Scientist: How does a helical minibinder grip a site where short threonine and valine side chains lie among charges of both signs? The target is Sigma 54 modulation protein/ribosomal protein S30EA from Streptosporangium, possibly one domain of it.

Target sequence: MADTGDEQADVLSERLTLGTGFTEDERPEIVERFTALGKRLRSHPPDSVDLRLSIKNRGRAEQKVTLECRLAGVEPLVATSTEPELSSALTEVREDLIQQLDKLKTRRDPRHDRPHRP

Starting binder: MSELLELFDELFDEFEDNLDRIYFRFFRRYERRGISRRRFYRFRRFYRDLMRFLWRLRFRFEELA

Colleague: Every structure and binding outcome here is computed, not measured. Mutations always name binder residues, and each step is compared with the parent sequence, the best design so far.

Scientist: The first step is Trp55Tyr with Glu63Gln, both in helix 2. Trp55 rests on target Glu68 and Val78, while Glu63 has no lasting partner. What happens?

Colleague: The variant is predicted to bind better and becomes the parent sequence. Tyr55 lies on target Thr66 and Val78. Binder Arg52 gains a hydrogen bond to the Val78 backbone, though binder Arg44 loses its salt bridge to target Glu83. The smaller ring may settle more easily against these strands, but neither mutation is isolated.

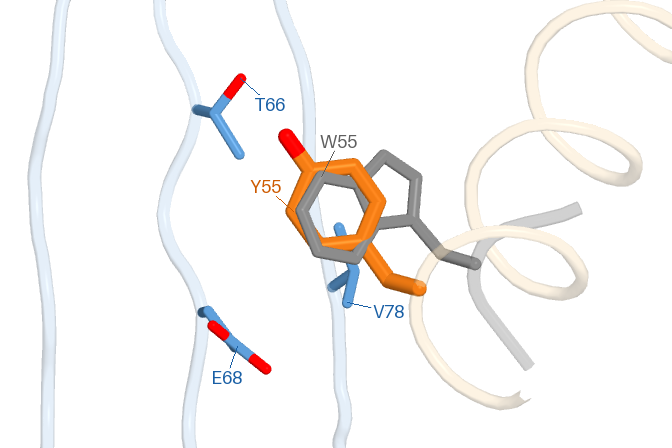
Trp55Tyr, with the old side chain gray, the new orange, and target Thr66, Glu68 and Val78 blue. Here and below, any dashes link polar atoms that lie close in one sampled model; the text follows the consensus of the predictions, so the two can differ.

Scientist: What about Glu16Gln, Arg28Lys, Tyr55Arg and Arg56Gln? In helix 1, Glu16 pairs with target Lys56 and Lys64, and Arg28 with target Glu62. Tyr55 covers target Thr66 and Val78, and Arg56 touches target Glu75.

Colleague: Predicted binding is far worse, with no reliable placement of the binder. Removing an acid and an aromatic ring may cost both charge pairing and packing.

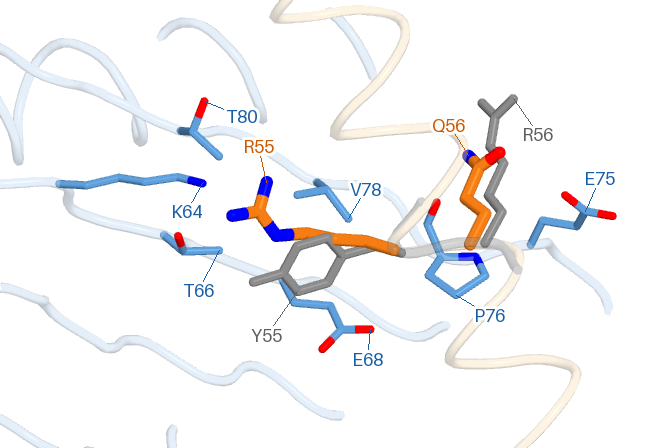
Tyr55Arg and Arg56Gln, overlaid on the parent's pose, near target Thr66, Glu75 and Val78.

Scientist: Next come Arg33Gly, Tyr47His, Arg48Lys and Leu64Ala. In helix 2, Tyr47 hydrogen-bonds to target Lys64 and Arg48 pairs with target Glu92. The other two sit in loops without steady partners.

Colleague: This design is predicted to bind better, and all four mutations carry forward. His47 gives up its contact, while Lys48 keeps the salt bridge and adds a hydrogen bond to the target Thr80 backbone. Lysine may fit between those partners, though its own contribution is uncertain.

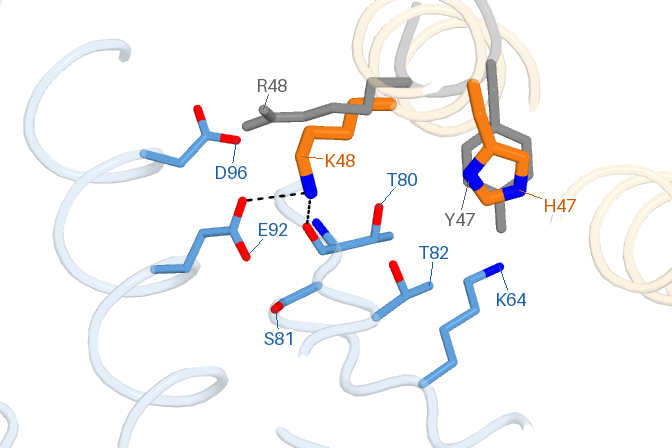
Arg48Lys and Tyr47His with target Lys64, Thr80 and Glu92.

Scientist: And Tyr23Phe, Arg44Leu, Phe59His and Arg60Ala? Tyr23 hydrogen-bonds to target Thr82, Phe59 lies against target Arg70 and Pro76, and the arginines pair with target Glu92 and Glu75, respectively.

Colleague: That is predicted to bind far worse, and no dependable complex emerges. Losing a hydroxyl and both positive charges plausibly removes polar anchors.

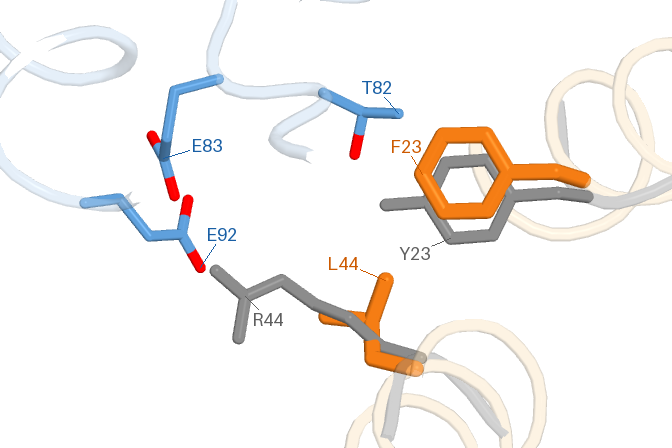
Arg44Leu and Tyr23Phe, overlaid on the parent's pose, near target Thr82, Glu83 and Glu92.

Scientist: Consider Asp20Ser, Arg52Phe, Arg60Glu and Glu62Ile. The old residues form salt bridges with target Lys64, Asp96, Glu75 and Arg70, in that order.

Colleague: Binding is expected to be far worse, with the binder's position unresolved. Each mutation removes a complementary charge, and Glu60 may also repel target Glu75.

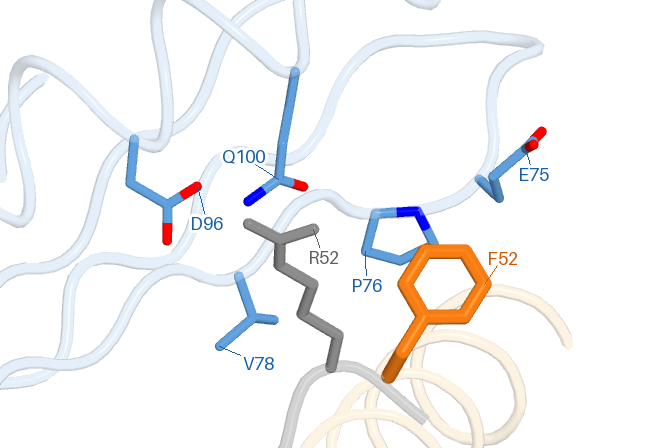
Arg52Phe near target Val78, Asp96 and Gln100.

Scientist: How about Glu6Arg with Lys48Arg? Glu6 has no steady contact, while Lys48 reaches target Thr80 and Glu92.

Colleague: Predicted binding is about the same, so the parent sequence stays. Arg6 remains unengaged, and Arg48 only grazes target Asp96. This suggests that the lysine's contacts matter less than they appear to.

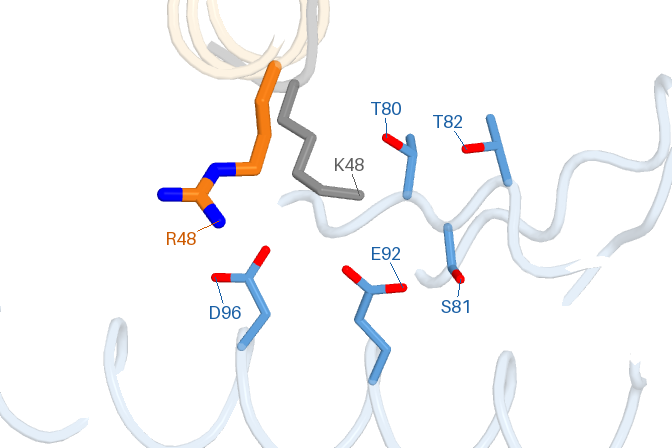
Lys48Arg beside target Thr80, Glu92 and Asp96.

Scientist: Take Tyr23Phe, Arg28Ala, Lys48Glu and Arg60Pro. Their partners in the parent include target Thr82, Glu62, Glu92 and Glu75, respectively.

Colleague: The combination is predicted to bind far worse and lacks a trustworthy pose. Positive charges facing target acids disappear, Glu48 probably adds repulsion, and proline may distort helix 2.

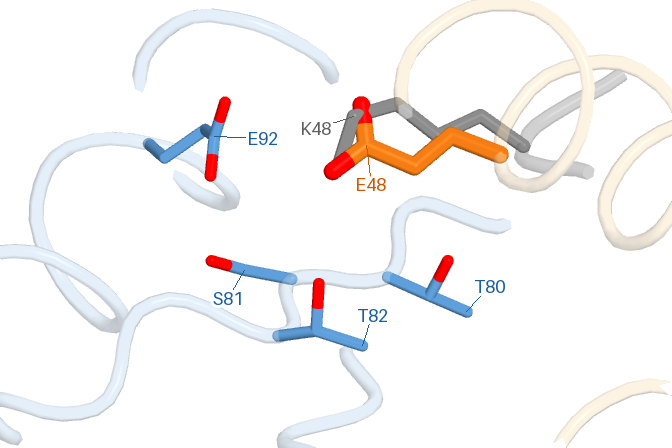
Lys48Glu beside target Thr80 and Glu92.

Scientist: What do Glu16Lys and Phe24Tyr do? Glu16 pairs with target Lys64, and Phe24, also in helix 1, rests against target loop residues Glu62 and Thr82.

Colleague: They make predicted binding far worse. Tyr24 keeps the packing and adds a hydrogen bond to the target Gln63 backbone, but Lys16 has no partner. Reversing a charge near target lysines is the likelier problem, though this step cannot separate the two.

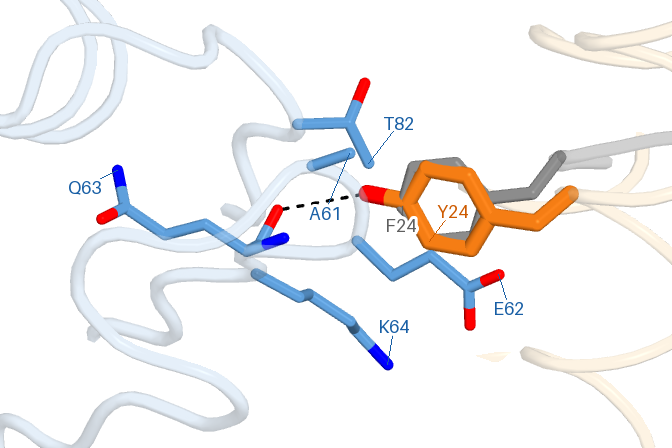
Phe24Tyr with target Glu62, Gln63 and Thr82.

Scientist: Now Glu16Ile, Tyr23Arg, Phe59Leu and Arg60Val. The charged originals pair with target Lys64 and Glu75, while the rings meet target Thr82, Arg70 and Pro76.

Colleague: Far worse binding is predicted, without a credible docking arrangement. Aliphatic side chains cannot replace the salt bridges, and losing the rings may weaken packing too.

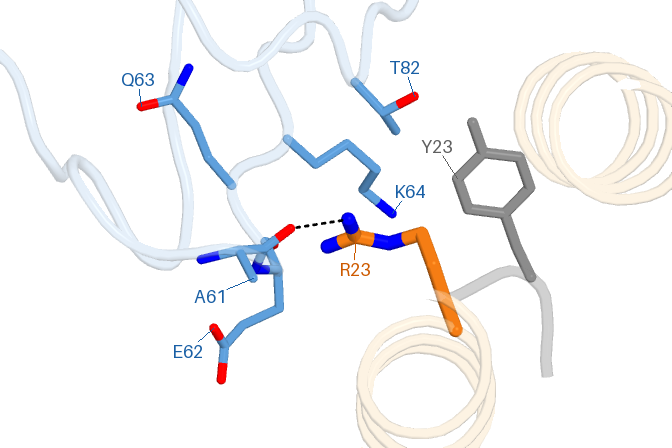
Tyr23Arg near target Glu62, Lys64 and Thr82.

Scientist: What of Phe24Arg with Phe59His? Phe24 contacts target Glu62 and Thr82, and Phe59 target Arg70 and Pro76.

Colleague: This variant is predicted to bind far worse. His59 keeps its neighbours. Arg24 hydrogen-bonds to the target backbone at Ala61, Glu62 and Gln63 but leaves Thr82, and binder Arg28 loses its salt bridge. Exposed hydrogen bonds compete with water and may not repay those losses.

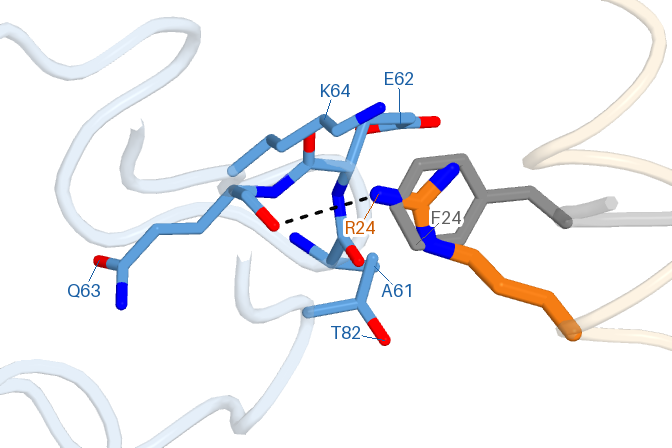
Phe24Arg with target Ala61, Glu62, Gln63 and Thr82.

Scientist: And Glu16Trp with Met51Tyr? Glu16 pairs with target Lys64, and Met51, in helix 2, leans on that lysine and target Thr80.

Colleague: Modelled binding is far worse. Tyr51 additionally reaches target Val78, and binder Tyr55 trades target Thr66 for Glu68 and Pro76, but Trp16 only brushes the lysine. Extra bulk seemingly cannot replace the charge pair.

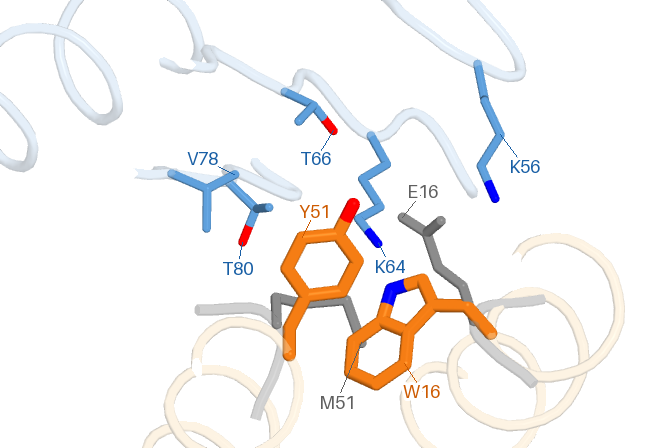
Met51Tyr and Glu16Trp with target Lys64, Val78 and Thr80.

Scientist: Another step combines Asp20Gln and Phe24Lys. Asp20 forms a salt bridge with target Lys64, and Phe24 spans target Glu62 and Thr82.

Colleague: It is predicted to bind far worse. Gln20 still touches the lysine and hydrogen-bonds to the target Glu62 backbone, but the salt bridge is gone. Lys24 misses target Thr82, and binder Lys48 loses its backbone bond. Either the missing acid or the missing ring could be responsible.

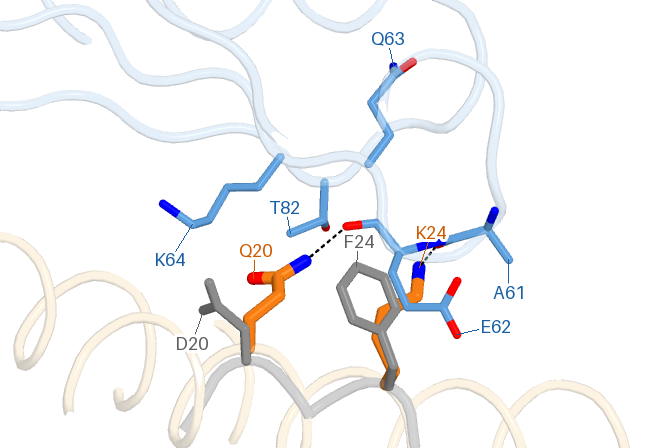
Phe24Lys and Asp20Gln with target Glu62, Lys64 and Thr82.

Scientist: What follows from Asp20Trp, Arg44Tyr, Arg56Asn and Arg60His? Asp20 pairs with target Lys64, Arg44 with target Glu92, and the other arginines with target Glu75.

Colleague: The prediction is far worse binding. Trp20 spreads over target Lys64, Thr80 and Thr82, and Asn56 hydrogen-bonds to target Glu75, while Tyr44 and His60 scarcely reach their partners. Binder Glu16 also loses its salt bridge. The lost charge pairing probably outweighs the added packing.

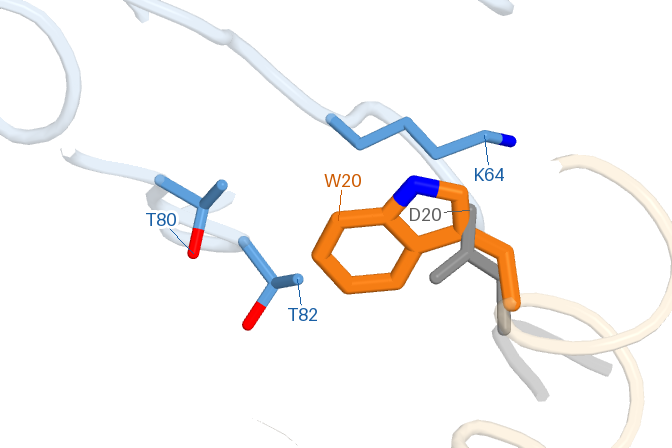
Asp20Trp with target Lys64, Thr80 and Thr82.

Scientist: Then Phe24Tyr, Lys48Arg, Arg56His and Glu62Lys? Phe24 touches target Glu62 and Thr82, and the others pair with target Glu92, Glu75 and Arg70, respectively.

Colleague: These are predicted to make binding far worse. Tyr24 shifts from target Thr82 toward Ala61, Arg48 makes only glancing contacts, His56 bonds to the target Pro76 backbone, and Lys62 disengages. Binder Glu16 and Arg28 lose their salt bridges too. Repulsion between Lys62 and target Arg70 may contribute.

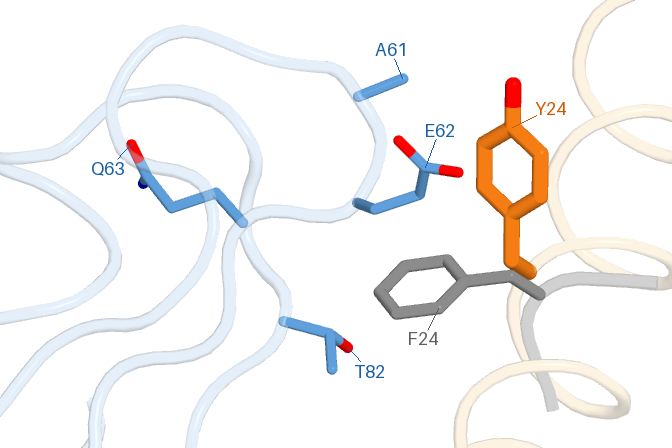
Phe24Tyr with target Ala61, Glu62 and Thr82.

Scientist: How do Asp20Ala, Arg28Leu, Arg52Phe and Phe59Leu fare? The charged originals pair with target Lys64, Glu62 and Asp96, and Phe59 covers target Arg70 and Pro76.

Colleague: The design is predicted to bind far worse, and its placement is uncertain. Hydrophobic replacements likely leave target charges without compensating partners.

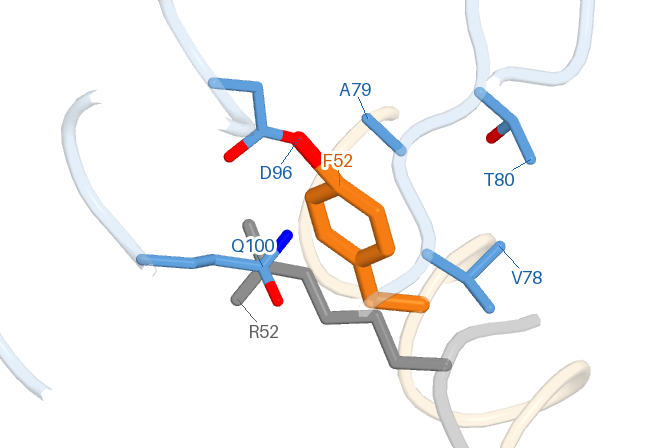
Arg52Phe near target Val78, Thr80, Asp96 and Gln100.

Scientist: What about Glu16Asp, Met51Ile, Arg56Gln and Phe59Trp? Glu16 pairs with target Lys64 and Arg56 with target Glu75. Met51 touches target Lys64 and Thr80, and Phe59 target Arg70 and Pro76.

Colleague: This is predicted to bind better and becomes the parent sequence. Asp16 pairs with both target Lys56 and Lys64, and Ile51 keeps target Thr80. Gln56 rests on target Glu75 and hydrogen-bonds to the Pro76 backbone, while Trp59 extends its packing to target Val74 and Glu75. Keeping the acid while broadening the ring may explain the gain, but no single mutation can be credited.

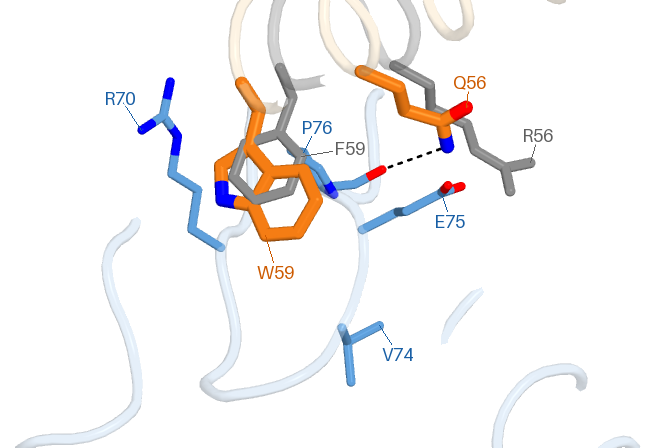
Phe59Trp and Arg56Gln with target Arg70, Val74, Glu75 and Pro76.

Scientist: Consider Arg28Phe, Tyr55Trp, Arg60Gln and Glu62Phe. Tyr55 now covers target Thr66, Glu68 and Val78, and the others pair with target Glu62, Glu75 and Arg70, respectively.

Colleague: Predicted binding becomes far worse. Trp55 keeps the same neighbours, but Phe28 moves to target Ala61, Gln60 hardly reaches its partner, and Phe62 loses contact. Binder Gln56 also loses its backbone bond. The vanished salt bridges are a likely cause.

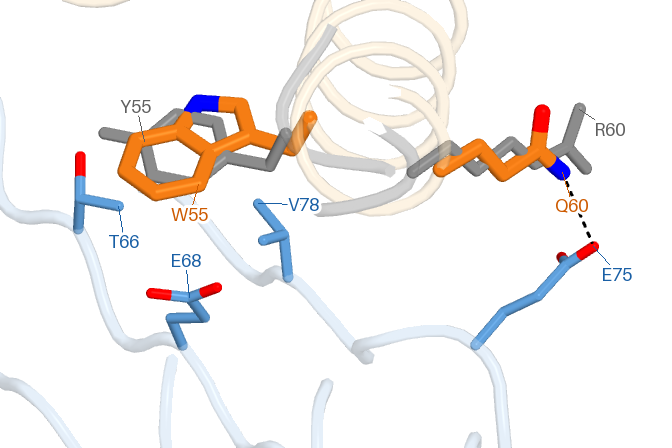
Tyr55Trp and Arg60Gln with target Thr66, Glu68, Glu75 and Val78.

Scientist: And Phe43Ala with Phe53Glu? Both sit in helix 2 without steady target contacts.

Colleague: Predicted binding is essentially unchanged, so neither is kept. The replacements also stay clear of the target, which probably explains the tolerance.

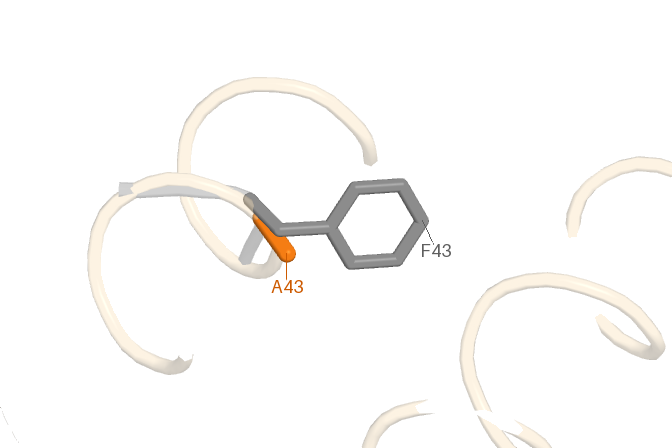
Phe43Ala, with no target residue close enough to draw.

Scientist: Which design comes out best overall?

Colleague: The one carrying Glu16Asp, Arg33Gly, Tyr47His, Arg48Lys, Met51Ile, Trp55Tyr, Arg56Gln, Phe59Trp, Glu63Gln and Leu64Ala. It is predicted to bind far better than the start, with a confidently modelled interface.

Final binder: MSELLELFDELFDEFDDNLDRIYFRFFRRYERGGISRRRFYRFRRFHKDLIRFLYQLRWRFEQAA

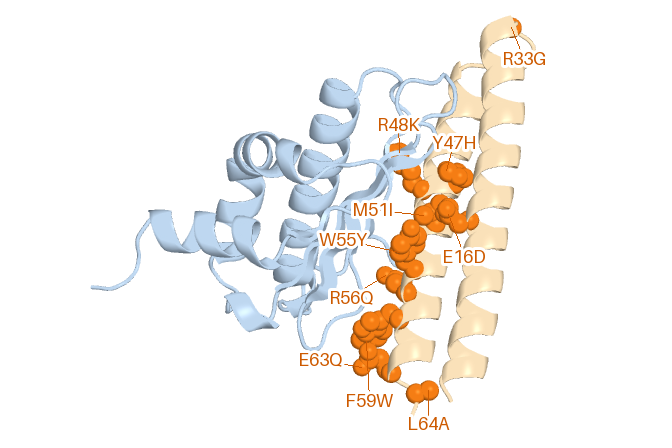
The final complex, with the target pale blue, the binder pale orange and mutated side chains as orange spheres.

Scientist: So what does this target want from a binder?

Colleague: The predictions favor aromatic packing framed by matched charges. On binder helix 1, that means acids at 16, 17 and 20 facing target Lys56 and Lys64, Tyr23 and Phe24 against target Thr82, and Arg28 beside target Glu62.

On helix 2, the favored design puts Ile51 on target Thr80, Tyr55 over target Thr66 and Val78, and Gln56 and Trp59 along the target loop around Pro76. Binder Arg44 and Lys48 meet target Glu92, Arg60 meets target Glu75, and binder Glu62 meets target Arg70.

The predictions disfavor combinations that strip or reverse these charges, or replace interface rings with charged chains, even when new hydrogen bonds appear. Because the mutations come in groups, that overall pattern is better supported than any single preference.